# Redesigning a minibinder for an N-acetyltransferase domain-containing protein

The target is an N-acetyltransferase domain-containing protein.

Target sequence: MSSDAHPGPARAIRHDEAARRFEWTEEGHACVLDYTLDGAVASFTHTGVPAAVGGRGIAADLVRCGLETARARGWKVRPLCSYVAAYMRRHPEYQDLAA

Starting binder: SDEEEERRMFEELVRYSPAVRRFLEGWERGVDDEELNELLDEALEALKNYPEFAAQDLTDDELEDAFMLLFDQYIRYRRYLRER

Backbone model:
Amino acid sequence: MSSDAHPGPARAIRHDEAARRFEWTEEGHACVLDYTLDGAVASFTHTGVPAAVGGRGIAADLVRCGLETARARGWKVRPLCSYVAAYMRRHPEYQDLAA
Amino acid sequence: SDEEEERRMFEELVRYSPAVRRFLEGWERGVDDEELNELLDEALEALKNYPEFAAQDLTDDELEDAFMLLFDQYIRYRRYLRER
């Protein structure tokens, strides 16, 4: 069985560039991935998904969106939060982004 | 608070399964990616039987997401304590 099991439709993560934040709202709960940007280096500092809506793949979707954005923009990534750090170690296709 | 409850839950997972403790220790020692991923897989397998997770009938990906969020919160707390 391949590892491409049937996820639901991809979440349309919003990228608020001014706030330097990727966002999703689930049942009224704000879910976020925060970053800072220094030149072409994005430091992912905080992954926040409230417990009430945790365990649904929201954080993984936020991080994937953040890393794909970094790739498209030519950024390197500093995974300062442990979720992003572990995600990149778990998904080696993103390791070339590491600053 | 929700953060305090999440920290307590992670500590409970560590008590529940030696595999969770081994993952946390491997992370803190900076083991390589292959070893860390093996430790994570062992922790997730053990947690399939943890009552709160089993009751939710989580897919493997959902279980991993739930665990990783609790782990991240716990690591942030540990870092906060060291820097005080």
């Amino acid at each position: 069985m391949s590892s491409d099991a049937h996820p639901g439709p991809a979440r349309a993560i919003r990228h608020d560039e001014a706030a330097r934040r990727f966002e999703w709202t689930e049942e009224g709960h704000a879910c976020v991935l925060d970053y800072t940007l220094d030149g072409a280096v994005a430091s992912f500092t905080h992954t926040g998904v409230p417990a009430a809506v945790g365990g649904r793949g929201i954080a993984a979707d936020l991080v994937r969106c953040g890393l794909e954005t970094a790739r498209a923009r030519g950024w390197k990534v500093r995974p300062l939060c442990s979720y992003v750090a572990a995600y990149m170690r778990r998904h080696p296709e993103y390791q070339d982004l590491a600053a | 608070s929700d953060e305090e409850e999440e920290r307590r839950m992670f500590e409970e997972l560590v008590r529940y399964s030696p595999a969770v403790r081994r993952f946390l220790e491997g992370w803190e020692r900076g083991v390589d990616d292959e070893e860390l991923n093996e430790l994570l897989d062992e922790a997730l397998e053990a947690l399939k039987n943890y009552p709160e997770f089993a009751a939710q009938d989580l897919t493997d990906d959902e279980l991993e997401d739930a665990f990783m969020l609790l782990f991240d919160q716990y690591i942030r707390y540990r870092r906060y304590l060291r820097e005080r």

Every structure and binding effect described here is computed, not measured.

## D72->A

Versus the starting design, our first template, the D72->A mutant is predicted to be the weaker binder. In binder helix 5, D72 hydrogen-bonds to the backbone of target S82 and Y83. Alanine keeps a backbone hydrogen bond to S82 and still touches Y83, but its side chain cannot hydrogen-bond, which likely explains the loss.

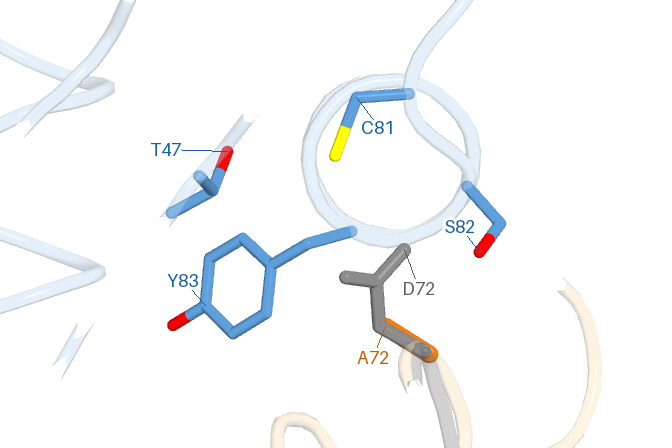
D72->A near target T47, C81, S82 and Y83, with the old side chain gray, the new one orange and target residues blue. Here and below, any dashes link polar atoms that lie close in one sampled model; the text goes by what most predictions agree on, which may be fewer bonds.

## L36->F

Per the model, L36->F probably boosts affinity. The leucine, in binder helix 3, rests against target R89, while the larger aromatic ring reaches target A86 too. Covering more of that target helix plausibly helps in this setting, and the mutant becomes the template.

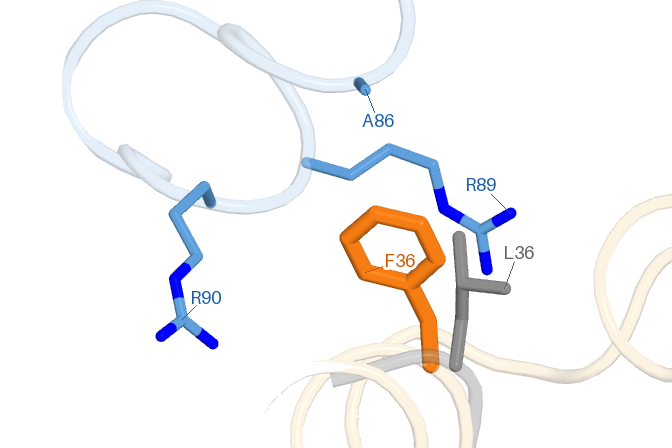
L36->F beside target A86, R89 and R90.

## D32->S

The D32->S mutant comes out likely on par with the template in predicted binding. This binder loop residue hydrogen-bonds to target R89 through its backbone, which serine can do just as well. The template keeps D32.

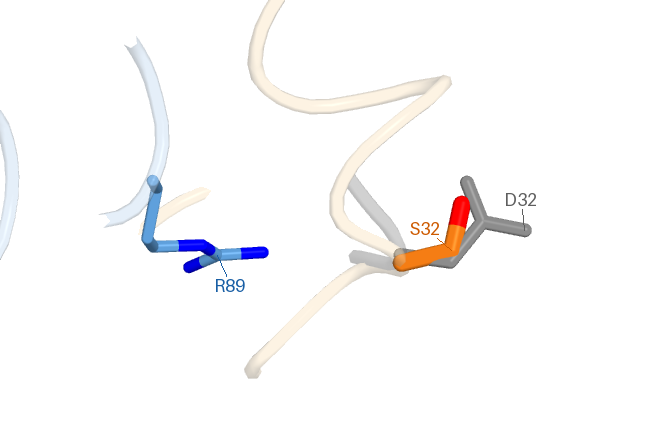
D32->S beside target R89.

## E62->Q

On this prediction, E62->Q would make binding no different. Glutamate and glutamine both lie against target G55 from binder helix 5, suggesting that the negative charge contributes little here. The substitution is not kept.

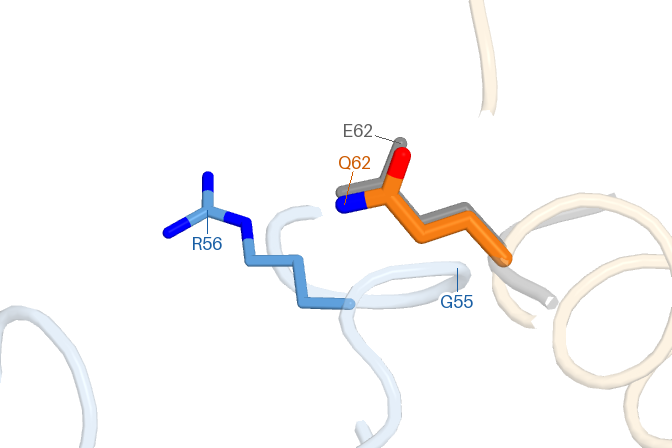
E62->Q beside target G55 and R56.

## E6->Y/D32->S

So here's the deal with E6->Y/D32->S: it is expected to bind about as well as the template. In binder helix 1, E6 touches only target A51. Tyrosine covers target P50 as well and hydrogen-bonds to the backbone of V49 and P50, while binder S32 preserves the backbone link to target R89. The extra contacts bring no clear gain, and the template stays.

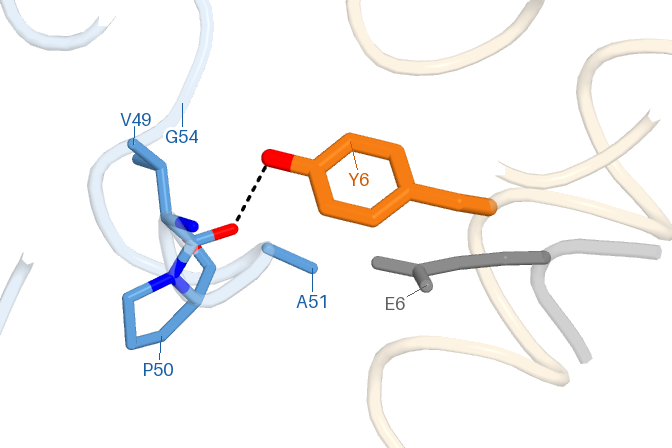
E6->Y beside target V49, P50, A51 and G54.

## D41->E

Predicted binding with D41->E worsens. D41, in binder helix 3, forms a salt bridge with target R90, and so does glutamate, so the contacts don't explain the drop. Perhaps the longer side chain pays more to hold the same pairing in place. D41 stays.

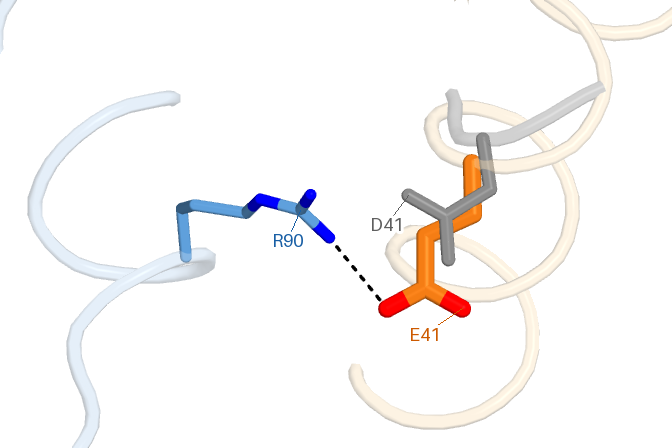
D41->E beside target R90.

## L40->G/D41->P

Versus the template, L40->G/D41->P is predicted to be a far weaker binder. Binder L40 normally leans on target R90 while D41 pairs with its charge. The mutant cannot be placed reliably on the target, so its contacts are unknown. Glycine and proline both tend to destabilize helices, so the pair may disrupt helix 3 as well as removing those side chains.

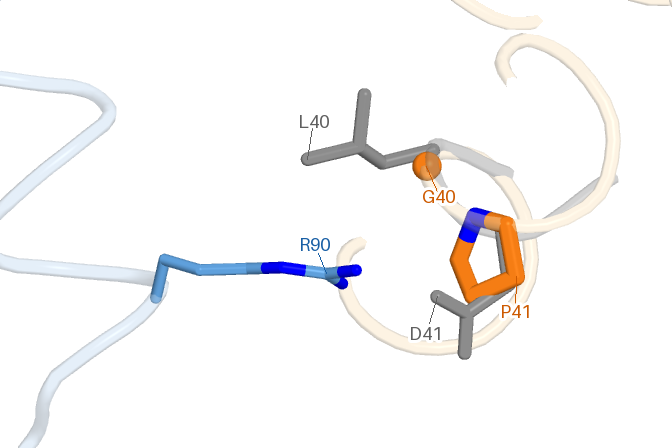
L40->G/D41->P laid onto the template's pose, beside target R90.

## E6->Y/A66->L

Per the model, E6->Y/A66->L probably raises affinity. Binder Y6 lies against target P50 and A51 and hydrogen-bonds to the backbone of V49, P50 and A51, where glutamate merely touched A51. Binder D2 also joins in, contacting target P50 and the A51 backbone. In helix 5, leucine settles against target G55, which alanine only grazed.

The pair appears to grip this target loop more fully. Tyrosine gave no gain alongside D32->S, which hints that leucine or the combination matters, but A66->L is not tested alone. Both substitutions enter the template.

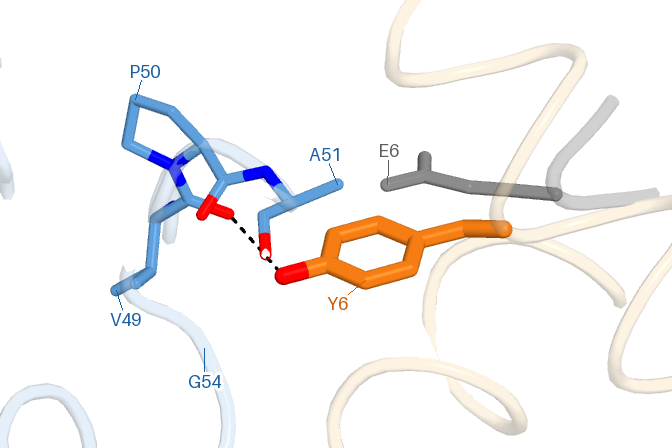
E6->Y with target V49, P50, A51 and G54.

## E64->M

The E64->M mutant is modelled as binding far more loosely than the template. E64, in binder helix 5, both touches target R90 and forms a salt bridge with it. Methionine keeps the touch but has no charge, so the lost salt bridge is the likeliest cause. Farther away, binder D2 loses its hydrogen bond to target A51. E64 stays.

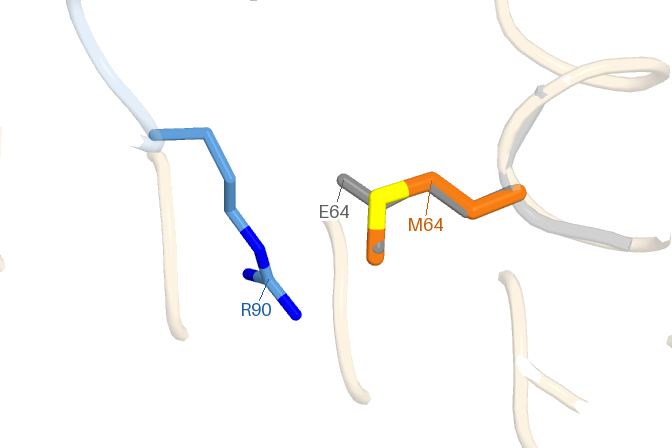
E64->M beside target R90.

## D32->S/E62->Q

On this prediction, D32->S/E62->Q would leave binding much as it is. Binder S32 retains the backbone hydrogen bond to target R89. Binder Q62 stays on target G55 but gives up the R56 contact that E62 makes in the current template. Together, as separately, these substitutions look tolerable, and neither is adopted.

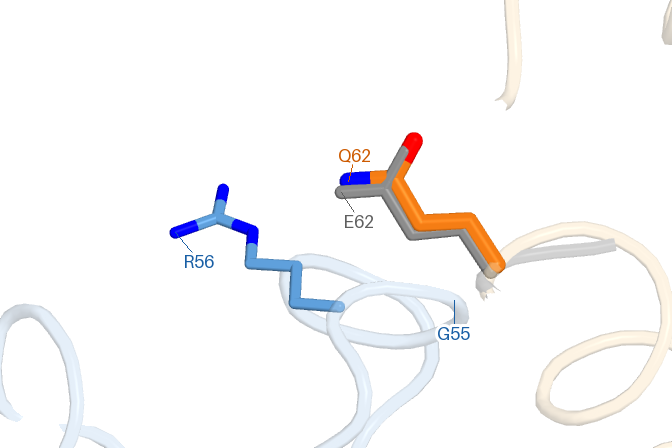
E62->Q with target G55 and R56.

## E5->M/L40->P

Here's the deal with E5->M/L40->P: it is expected to bind far worse. In the template, binder E5 touches target A51 and binder L40 touches target R90. Neither replacement keeps a stable contact, and binder D2 and Y6 lose some of their hold on the target loop. Proline may distort helix 3, though the blame cannot be divided between the substitutions. Both are dropped.

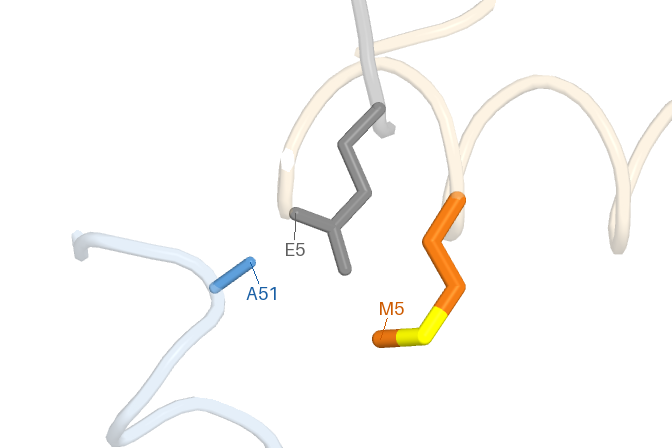
E5->M near target A51.

## F36->L/M68->L

Predicted binding with F36->L/M68->L holds. Restoring binder L36 gives up target A86 while keeping R89. In helix 5, leucine keeps methionine's contacts with target Y83 and A86 but misses Y87. Given the earlier gain from phenylalanine, the tie is not explained by the contacts; that benefit may depend on the surrounding sequence. The template retains F36 and M68.

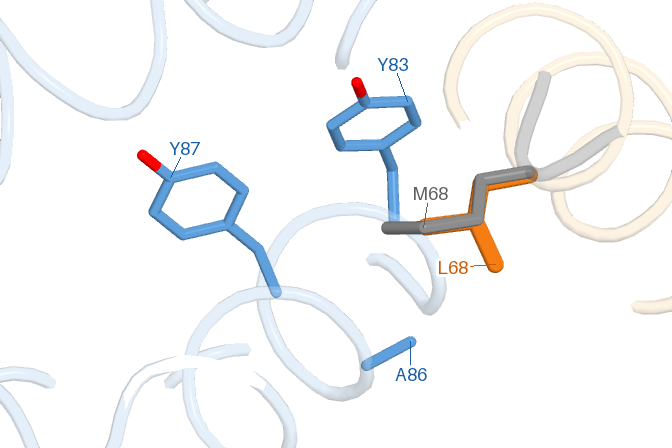
M68->L beside target Y83, A86 and Y87.

## E5->D/D65->E

Versus the template, E5->D/D65->E is predicted to be much the weaker binder. D65, in binder helix 5, hydrogen-bonds to target Y83 and to the backbone of G55, G57 and A60, where a loop runs into a helix. Such sites often expose backbone NH groups that suit a carboxylate.

Glutamate bonds to the backbone all along target G55 to A60, yet loses Y83, and binder L66 comes off G55. Meanwhile, the shortened binder residue 5 lets go of target A51. The longer E65 may displace its neighbours, though either substitution could be responsible. More hydrogen bonds need not mean a better design, and the template stands.

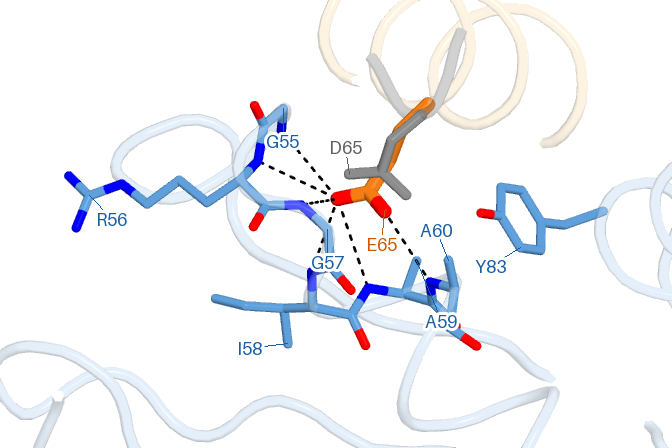
D65->E beside target G55 through A60 and Y83.

## E5->I/D41->Y

Per the model, E5->I/D41->Y probably lowers affinity sharply. Neither new side chain engages the target consistently, so the contact with target A51 and the salt bridge to target R90 disappear. Binder N37 also loses its hydrogen bond to R90. Weaker support for that arginine is a plausible cause, but the effect of E5->I cannot be separated out. Neither is kept.

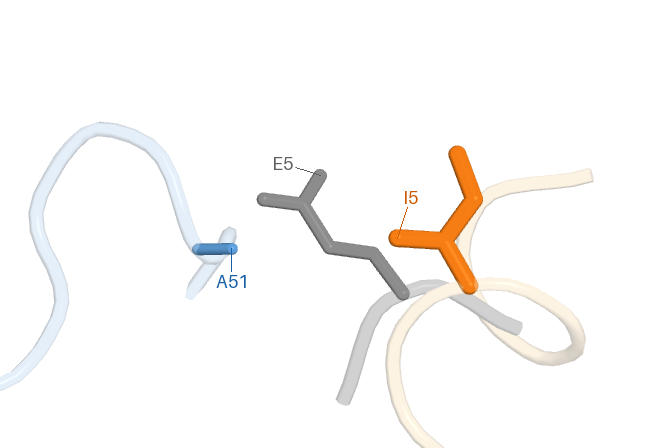
E5->I near target A51.

## E83->S

The E83->S mutant comes out level with the template in computed binding. This position lies at the far end of binder helix 5, where neither side chain has a lasting contact with the target, so there is presumably little to gain or lose. E83 stays.

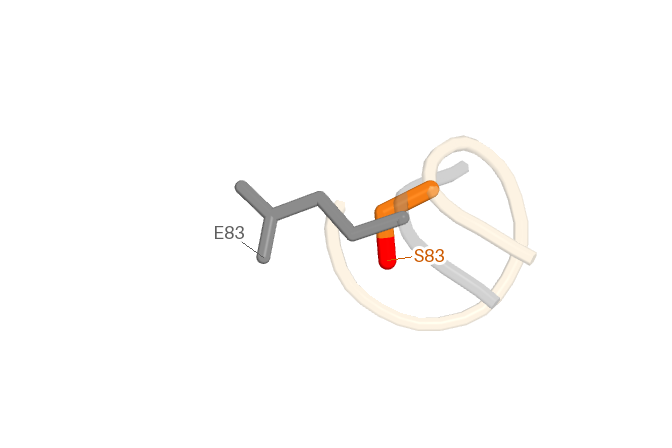
E83->S, with no target residue close enough to be drawn.

## D41->Q/M68->W

On this prediction, D41->Q/M68->W would make binding far weaker. Neutral glutamine loses the salt bridge to target R90. Tryptophan stays on target Y83 and A86 but trades Y87 for R90, while binder F36 shifts from A86 to R90. Lost charge and added bulk could both contribute, and the template is unchanged.

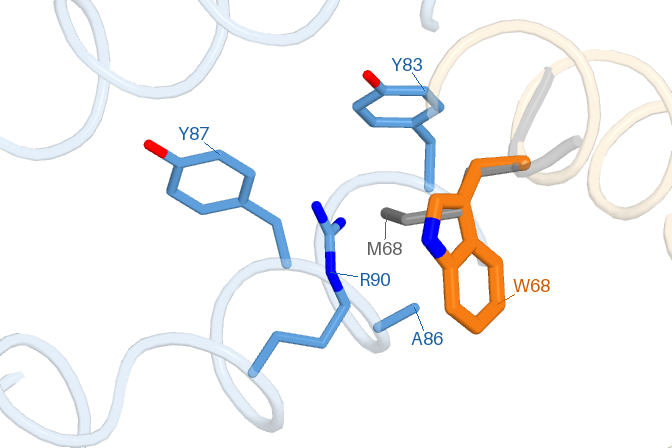
M68->W beside target Y83, A86, Y87 and R90.

## M68->L

The story with M68->L alone is that it is expected to bind about the same. Leucine again contacts target Y83 and A86 without reaching Y87, suggesting that a medium-sized hydrophobic side chain is enough here. The template keeps methionine.

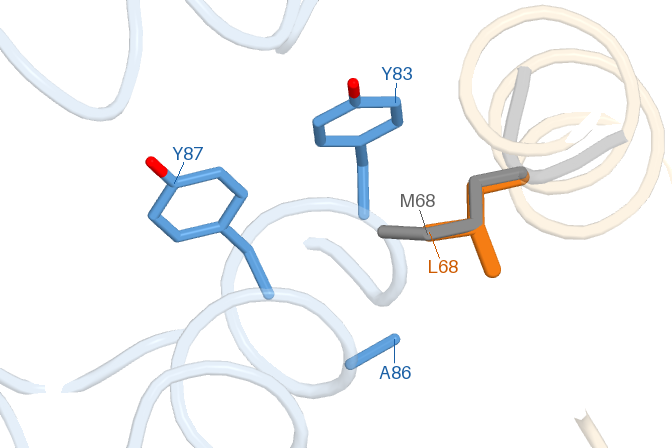
M68->L with target Y83, A86 and Y87.

## M68->W/L69->F

Predicted binding with M68->W/L69->F worsens greatly. In the template, binder M68 and L69 both press on target Y83, with L69 also meeting V49 and A59. No trustworthy bound structure emerges for the mutant. Adjacent aromatic rings may overcrowd this patch, though neither substitution is tested alone. Both are discarded.

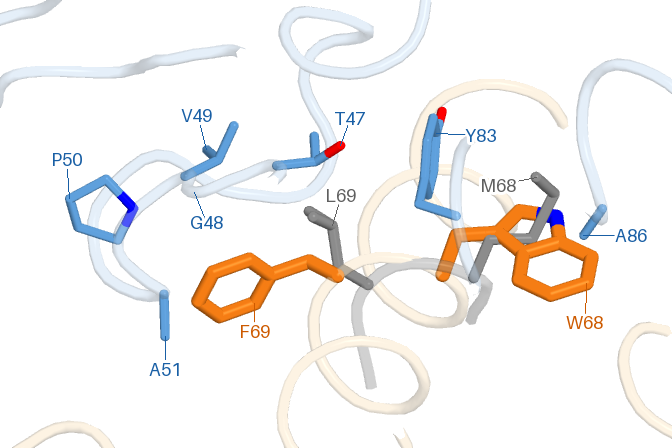
M68->W/L69->F near target T47 through A51, Y83 and A86.

## The final design

The best design carries E6->Y/L36->F/A66->L. It is predicted to bind far better than the start, and its interface is modelled with confidence.

Final binder: SDEEEYRRMFEELVRYSPAVRRFLEGWERGVDDEEFNELLDEALEALKNYPEFAAQDLTDDELEDLFMLLFDQYIRYRRYLRER

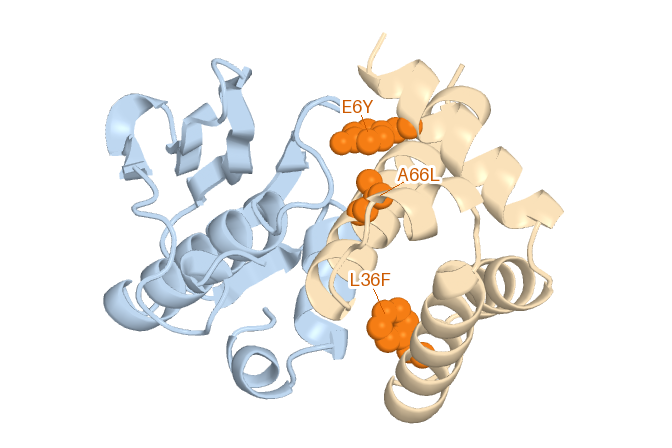
The final complex, with the target pale blue, the binder pale orange and side chains that differ from the start as orange spheres.

## What this target wants

The predictions favor well-placed acidic side chains. Target R90 pairs with binder D41 and E64, with aspartate preferred over glutamate at 41. Binder D72 holds the backbone of target S82 and Y83. Binder D65 fits the target's G55 to A60 stretch, although its only replacement came with another substitution.

Around these, the predictions favor medium-sized hydrophobic residues against target Y83: methionine or leucine at binder position 68, beside L69. Binder Y6 and L66 help as a pair along the target loop from V49 to G55, while the benefit of binder F36 against target A86 and R89 seems to depend on context. Binder positions 32, 62 and 83 tolerate the neutral polar replacements tried.

The predictions argue against removing the acids around target R90. On the evidence of paired substitutions, they also discourage glycine or proline in binder helix 3, replacing binder E5, and bulky aromatics at binder positions 68 and 69.